Target: PUA domain-containing protein from Cuniculiplasma

Target sequence: MARHVLSKKDMKIFFEKLRENNLWADFFSNSNIEVEEHKGKKCYSIGGRFIAYEEDRLLPSIDLLNAIKPEISSVTVDNGAVPHILNGAKLFGKGITQIGESIRPGSLVYVKDPTGRFIAVGIATKSTEELKVSREGPAADIIMSPAKNPCTQ

Starting minibinder: GKKIIKAVNEFVARNPSEEEKKILLERLRIIRKTNEALYKKIKNILLAYYGDEGYEWIKEIESQ

The two are predicted to dock like this:
């Protein structure tokens, strides 16, 4: 069994990562954070519920995103794109109906369906400014979705 | 199984009714008994997408 509860020191570090990523919520203060680690990849959970993956950067689960509903750099996609994004397919600009502020190439971008539900996390390949000029071509690579989760493999 | 996973993603994306959810869950009970690997994949999608509701469904299925 490789899963263990974070030490007090490691929990403080994890909380700082949550704050830095705009993923903080008050319930974290009263939670025992569990981690399973393999070859530098970390899968975090609370009470067996997956909340975050970390290799180079911290990625929230879709479950966590919809529980806390953070204000973060996001795009909204049309209904036709939703099932493809849930499956982890590349996000194309033509599927985007709302462009969030402060999207930068190489940074995380969060994907919402038309109702405002988070459905995926990606790495942007275009900026907010580029998307406002043209919706042609790829806009992000999906790295986390309900069907694309490194912690359930 | 890729066809089934695609169908599950399409299912959740169209905001199914409570009756449609019941039908999915009855099929999921059967899949749990006949194809455990496929069950786990569908389970993970439902837990990620539906959160608390999904966890309640899975708790009920696995309690039997």
């Amino acid at each position: 069994m490789a899963r263990h509860v974070l030490s007090k020191k490691d929990m403080k570090i994890f909380f700082e990562k949550l704050r830095e990523n705009n993923l903080w919520a008050d319930f974290f203060s009263n939670s025992n954070i569990e981690v399973e680690e393999h070859k530098g990849k970390k899968c975090y959970s609370i009470g067996g519920r997956f909340i975050a993956y970390e290799e180079d950067r911290l990625l929230p689960s879709i479950d966590l995103l919809n529980a806390i509903k953070p204000e973060i750099s996001s795009v909204t996609v049309d209904n036709g794109a939703v099932p493809h994004i849930l499956n982890g397919a590349k996000l194309f600009g033509k599927g985007i109906t709302q462009i969030g502020e402060s999207i930068r190439p190489g940074s995380l971008v969060y994907v919402k369906d038309p109702t405002g539900r988070f459905i995926a996390v990606g790495i942007a390949t275009k900026s907010t400014e580029e998307l406002k000029v043209s919706r042609e071509g790829p806009a992000a690579d999906i790295i986390m979705s309900p069907a694309k989760n490194p912690c359930t493999q | 199984g890729k066809k089934i996973i695609k169908a599950v993603n399409e299912f959740v994306a169209r905001n199914p009714s409570e009756e449609e959810k019941k039908i999915l869950l009855e099929r999921l009970r059967i899949i749990r008994k006949t194809n455990e690997a496929l069950y786990k994949k569908i389970k993970n999608i439902l837990l990620a997408y539906y959160g608390d509701e999904g966890y309640e469904w899975i708790k009920e299925i696995e309690s039997q």

All structures and binding effects described here are computed, not measured.

## Design 1: N9→H

After the binder mutation N9→H, does binding to the target go down?

Prediction: Yes, sharply. In helix 1, N9 rests against target L86 and N87 and hydrogen-bonds to N87. With histidine, no reliable binding arrangement emerges, perhaps because its rigid polar ring fits poorly here. N9 stays.

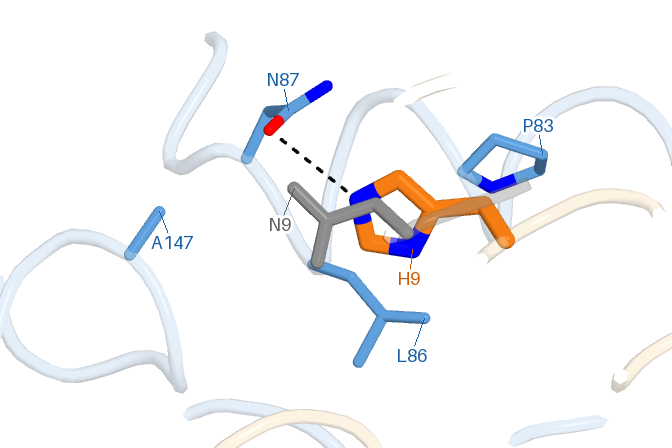
N9→H near target P83, L86, N87 and A147, with the old side chain gray, the new one orange and target residues blue. Each close-up shows one of several predicted models, with close polar atoms joined by dashes; some don't hold up in repeat predictions, and the text doesn't count them.

## Design 2: I5→H

Will I5→H let the binder engage the target more strongly?

Prediction: No, less strongly. Either residue only grazes target N87. Elsewhere, binder Y49 gains a hydrogen bond to target D113, while binder I45 loses touch with target A147, suggesting an indirect effect. I5 stays.

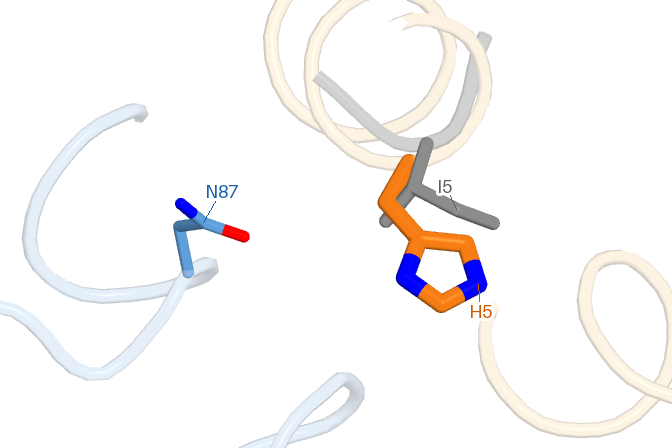
I5→H beside target N87.

## Design 3: L47→K

Does the L47→K variant bind better or worse than the parent sequence?

Prediction: Better, and it becomes the parent. Both side chains, in helix 3, merely brush target D63. Lysine's positive charge may suit that acidic neighbor, but no new contact explains the gain.

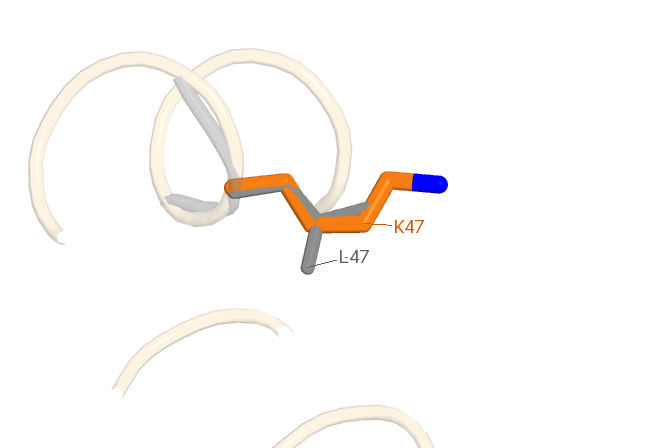
L47→K, with no target residue close enough to draw.

## Design 4: E10→T and A13→L

Does binding weaken with E10→T and A13→L together?

Prediction: Yes, greatly. In the parent, E10 lies against target P83, and A13 against V82 and P83. The variant cannot be placed on the target with confidence. Leucine may crowd alanine's spot, or threonine may unsettle helix 1. Both are dropped.

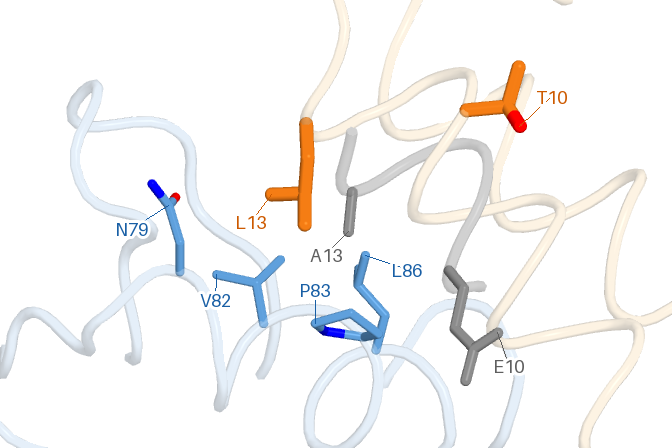
E10→T and A13→L near target N79, V82, P83 and L86.

## Design 5: K6→F and V12→I

Will K6→F with V12→I strengthen the binder's hold?

Prediction: Yes, and both enter the parent. K6 has no lasting contact, whereas phenylalanine lies against target P83, H84 and N87. Isoleucine turns a glancing touch on target L86 into proper packing, and binder N9 now also reaches P83. Extra nonpolar surface against this target helix plausibly helps, though the credit cannot be divided.

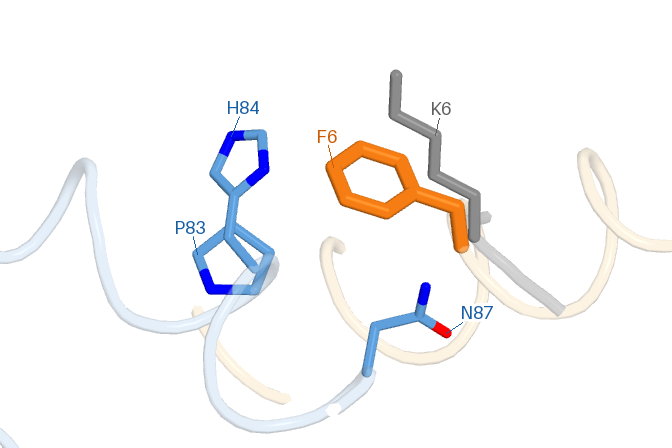
K6→F beside target P83, H84 and N87.

## Design 6: Y55→I

Is binding better or worse with Y55→I?

Prediction: Much worse. Y55, in helix 4, leans on target R49, and with isoleucine the binder's placement becomes uncertain. A short, branched side chain probably cannot replace the flat face that a ring offers arginine. Y55 stays.

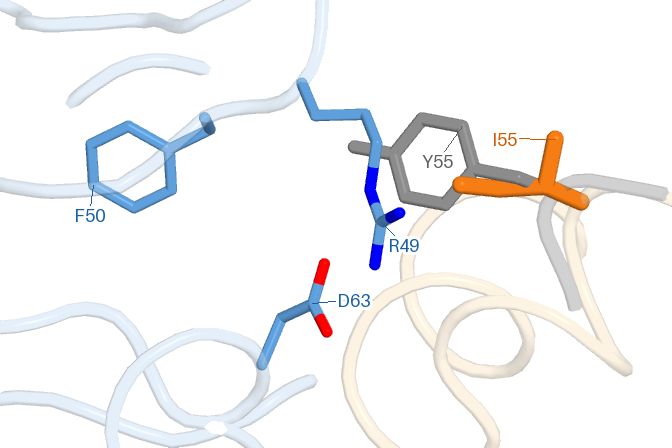
Y55→I near target R49, F50 and D63.

## Design 7: A48→T

Does A48→T reduce binding?

Prediction: Yes, steeply. A48 nestles against target P146 and forms a backbone-to-backbone hydrogen bond with target D63. Threonine keeps P146 and adds target I62, but the hydrogen bond disappears. Its extra bulk probably holds the backbones apart, so A48 stays.

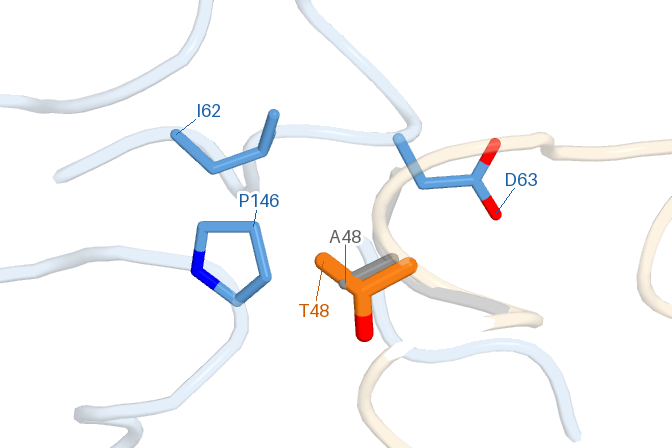
A48→T among target I62, D63 and P146.

## Design 8: F6→V and K47→Y

Will F6→V and K47→Y make the binder engage more strongly?

Prediction: No, less strongly. Valine gives up the ring's packing on target P83, H84 and N87, only skimming N87, and binder N9 loses P83. Tyrosine, like lysine, hardly meets target D63. Lost packing or lost charge could be responsible, and neither mutation is kept.

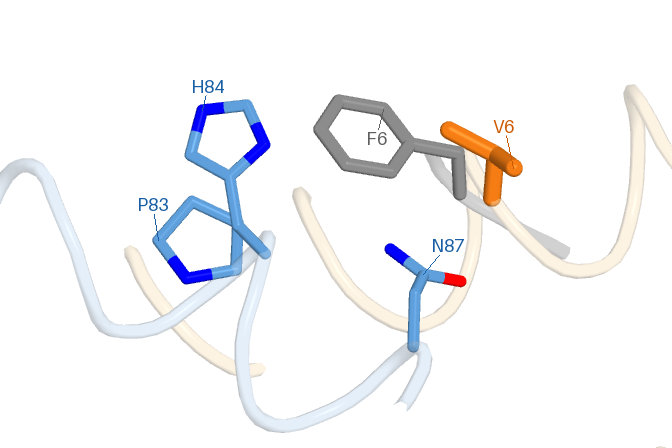
F6→V beside target P83, H84 and N87.

## Design 9: I45→A

Does the I45→A variant bind better or worse than the parent?

Prediction: Far worse. I45, in helix 3, covers target loop residues P146 and A147. Alanine yields no dependable model of the complex, presumably because a lone methyl group cannot fill this nonpolar contact. I45 stays.

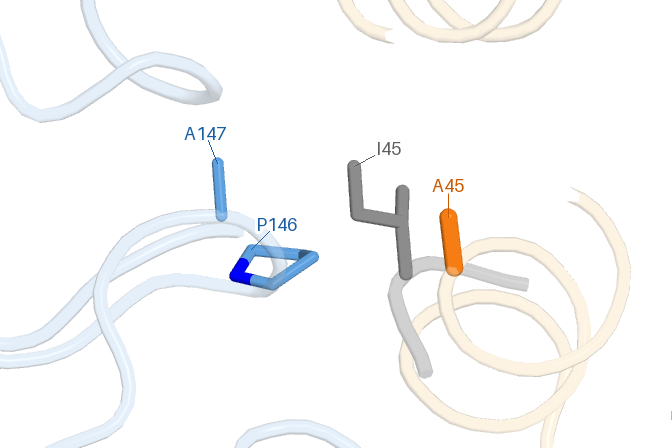
I45→A beside target P146 and A147.

## Design 10: E10→K and Y55→M

After E10→K and Y55→M, does binding fall?

Prediction: Yes, by a wide margin. Lysine still meets target P83 and methionine still meets target R49, while binder N44 loses target T152. These contacts explain little, though the charge reversal or the missing ring may matter. The parent is unchanged.

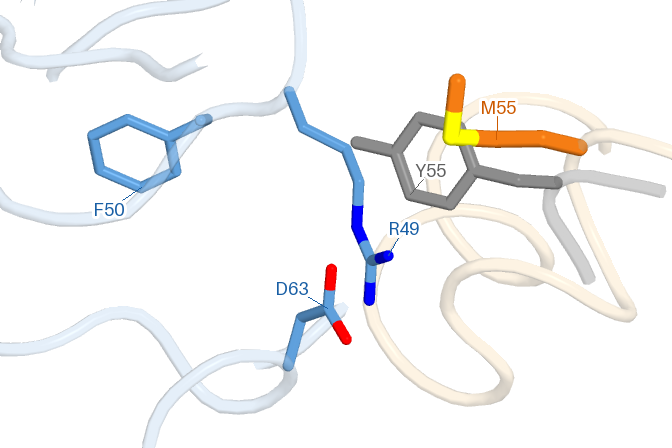
Y55→M near target R49, F50 and D63.

## Design 11: I45→E and Y49→P

Will I45→E with Y49→P tighten binding?

Prediction: No, it loosens drastically, and no trustworthy arrangement remains. Glutamate brings charge to the nonpolar spot at target P146 and A147. Proline tends to break helices, and it removes a tyrosine that contacts target L86, R117 and P146 and hydrogen-bonds to R117 through both backbone and side chain. Either could suffice, and both are discarded.

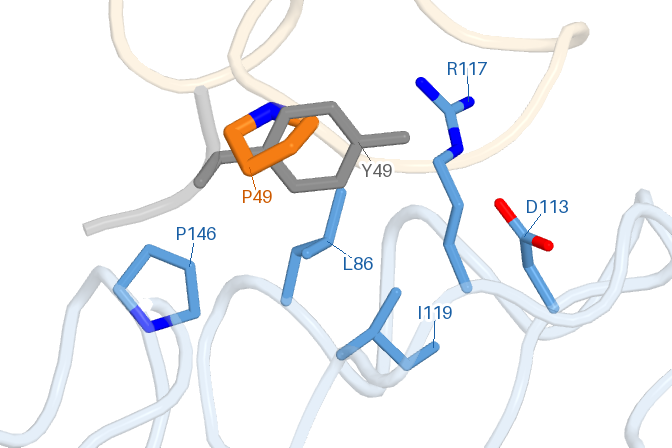
Y49→P near target L86, D113, R117, I119 and P146.

## Design 12: N9→L

How does N9→L compare with the parent in binding?

Prediction: Much better, and it becomes the parent. Leucine gives up the hydrogen bond to target N87 but keeps contact with P83, L86 and N87 and reaches A147. Binder Y55 gains a hydrogen bond to the target F50 backbone, while binder A13 loses P83. This largely nonpolar site seems to suit an aliphatic side chain better than asparagine or histidine.

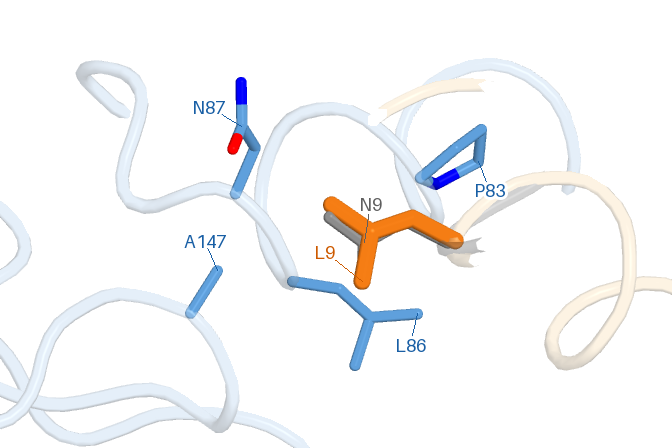
N9→L among target P83, L86, N87 and A147.

## Design 13: N44→T and I45→F

Does binding decline with N44→T and I45→F?

Prediction: Yes, severely. Threonine loses asparagine's contact with target T152, while phenylalanine still covers P146 and A147. Binder A13 regains P83, but L9 loses A147, Y49 loses a hydrogen bond to R117, and Y55 loses its bond to F50. The binder may be shifting, though neither mutation can be singled out. Both are dropped.

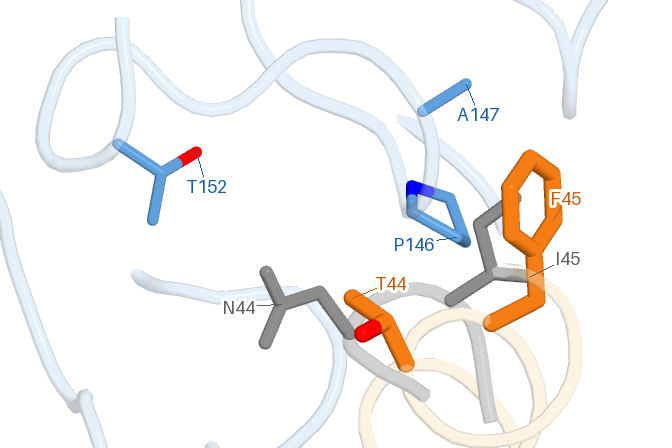
N44→T and I45→F near target P146, A147 and T152.

## Design 14: A13→V

Will A13→V let the binder hold the target more firmly?

Prediction: No, far less firmly. Valine touches target P83 as well as V82, but binder L9 loses A147, I12 loses L86, and Y55 loses its hydrogen bond to F50. Extra bulk probably props helix 1 away, which would also fit the leucine in design 4. A13 stays.

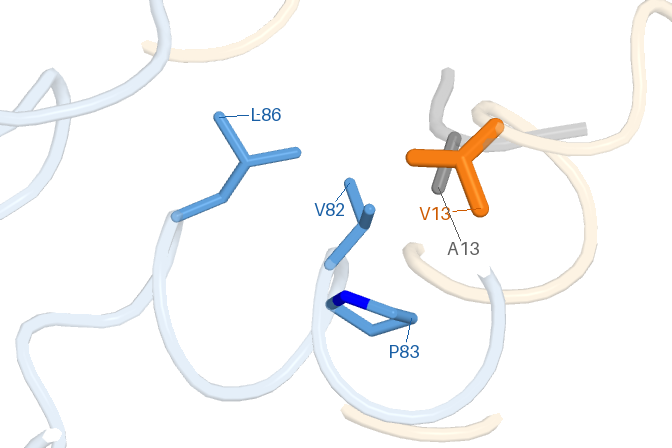
A13→V beside target V82, P83 and L86.

## Design 15: Y49→W

Is the Y49→W variant a better or worse binder than the parent?

Prediction: Far worse, with no convincing fit to the target. Tryptophan lacks tyrosine's hydroxyl for bonding to target R117, and its larger ring may not fit among target L86, R117 and P146. Y49 stays.

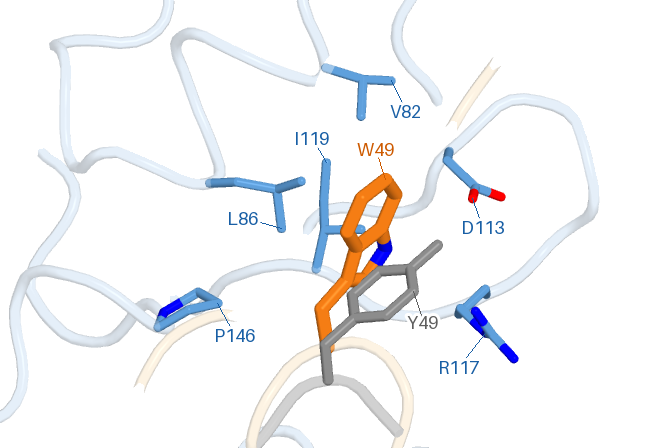
Y49→W near target V82, L86, D113, R117, I119 and P146.

## Design 16: L9→Y and I45→F

Does binding go down after L9→Y and I45→F?

Prediction: Yes, a long way. Tyrosine keeps leucine's partners, phenylalanine adds target L86, and binder A13 regains P83. However, binder I12 loses L86, N44 loses T152, and Y55 loses its hydrogen bond to F50. Two rings sharing L86 and A147 may overfill the space. Neither is kept.

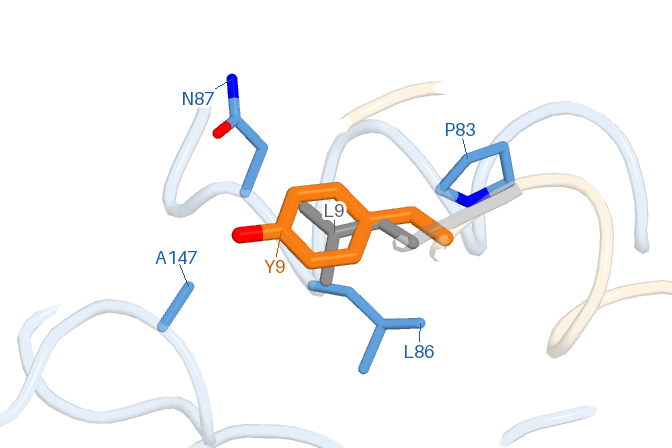
L9→Y among target P83, L86, N87 and A147.

## What the target wants

The best sequence is design 12, which carries K6→F, N9→L, V12→I and L47→K and is predicted to bind far better than the start.

Best binder: GKKIIFAVLEFIARNPSEEEKKILLERLRIIRKTNEALYKKIKNILKAYYGDEGYEWIKEIESQ

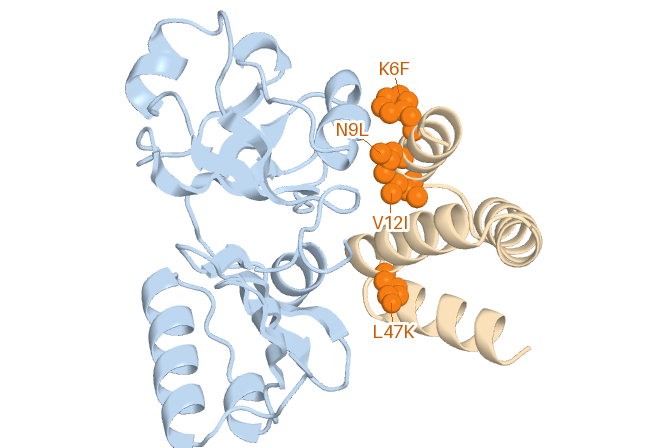
The final complex, with the target pale blue, the binder pale orange and the changed side chains as orange spheres.

The predictions favor a nonpolar face on binder helix 1 against target P83 to N87: leucine at 9, supported by F6 and I12, which were introduced together. Position 13, against target V82, does best small.

In helix 3, they favor I45 on target P146 and A147, a small A48 that permits the backbone bond to target D63, and Y49 for packing and hydrogen bonding at target R117. Lysine beats leucine at 47. In helix 4, Y55 suits target R49 and F50, while D52, never varied, forms a salt bridge with R49.

The predictions argue against enlarging 13 or 48, shrinking 45, placing histidine at 5 or 9, or replacing either interface tyrosine. Mutations at 10 and 44, and rings at 45, fare poorly but appear only in pairs. Close fit seems to matter more than added bulk, since a larger side chain can gain a contact while costing others across the interface.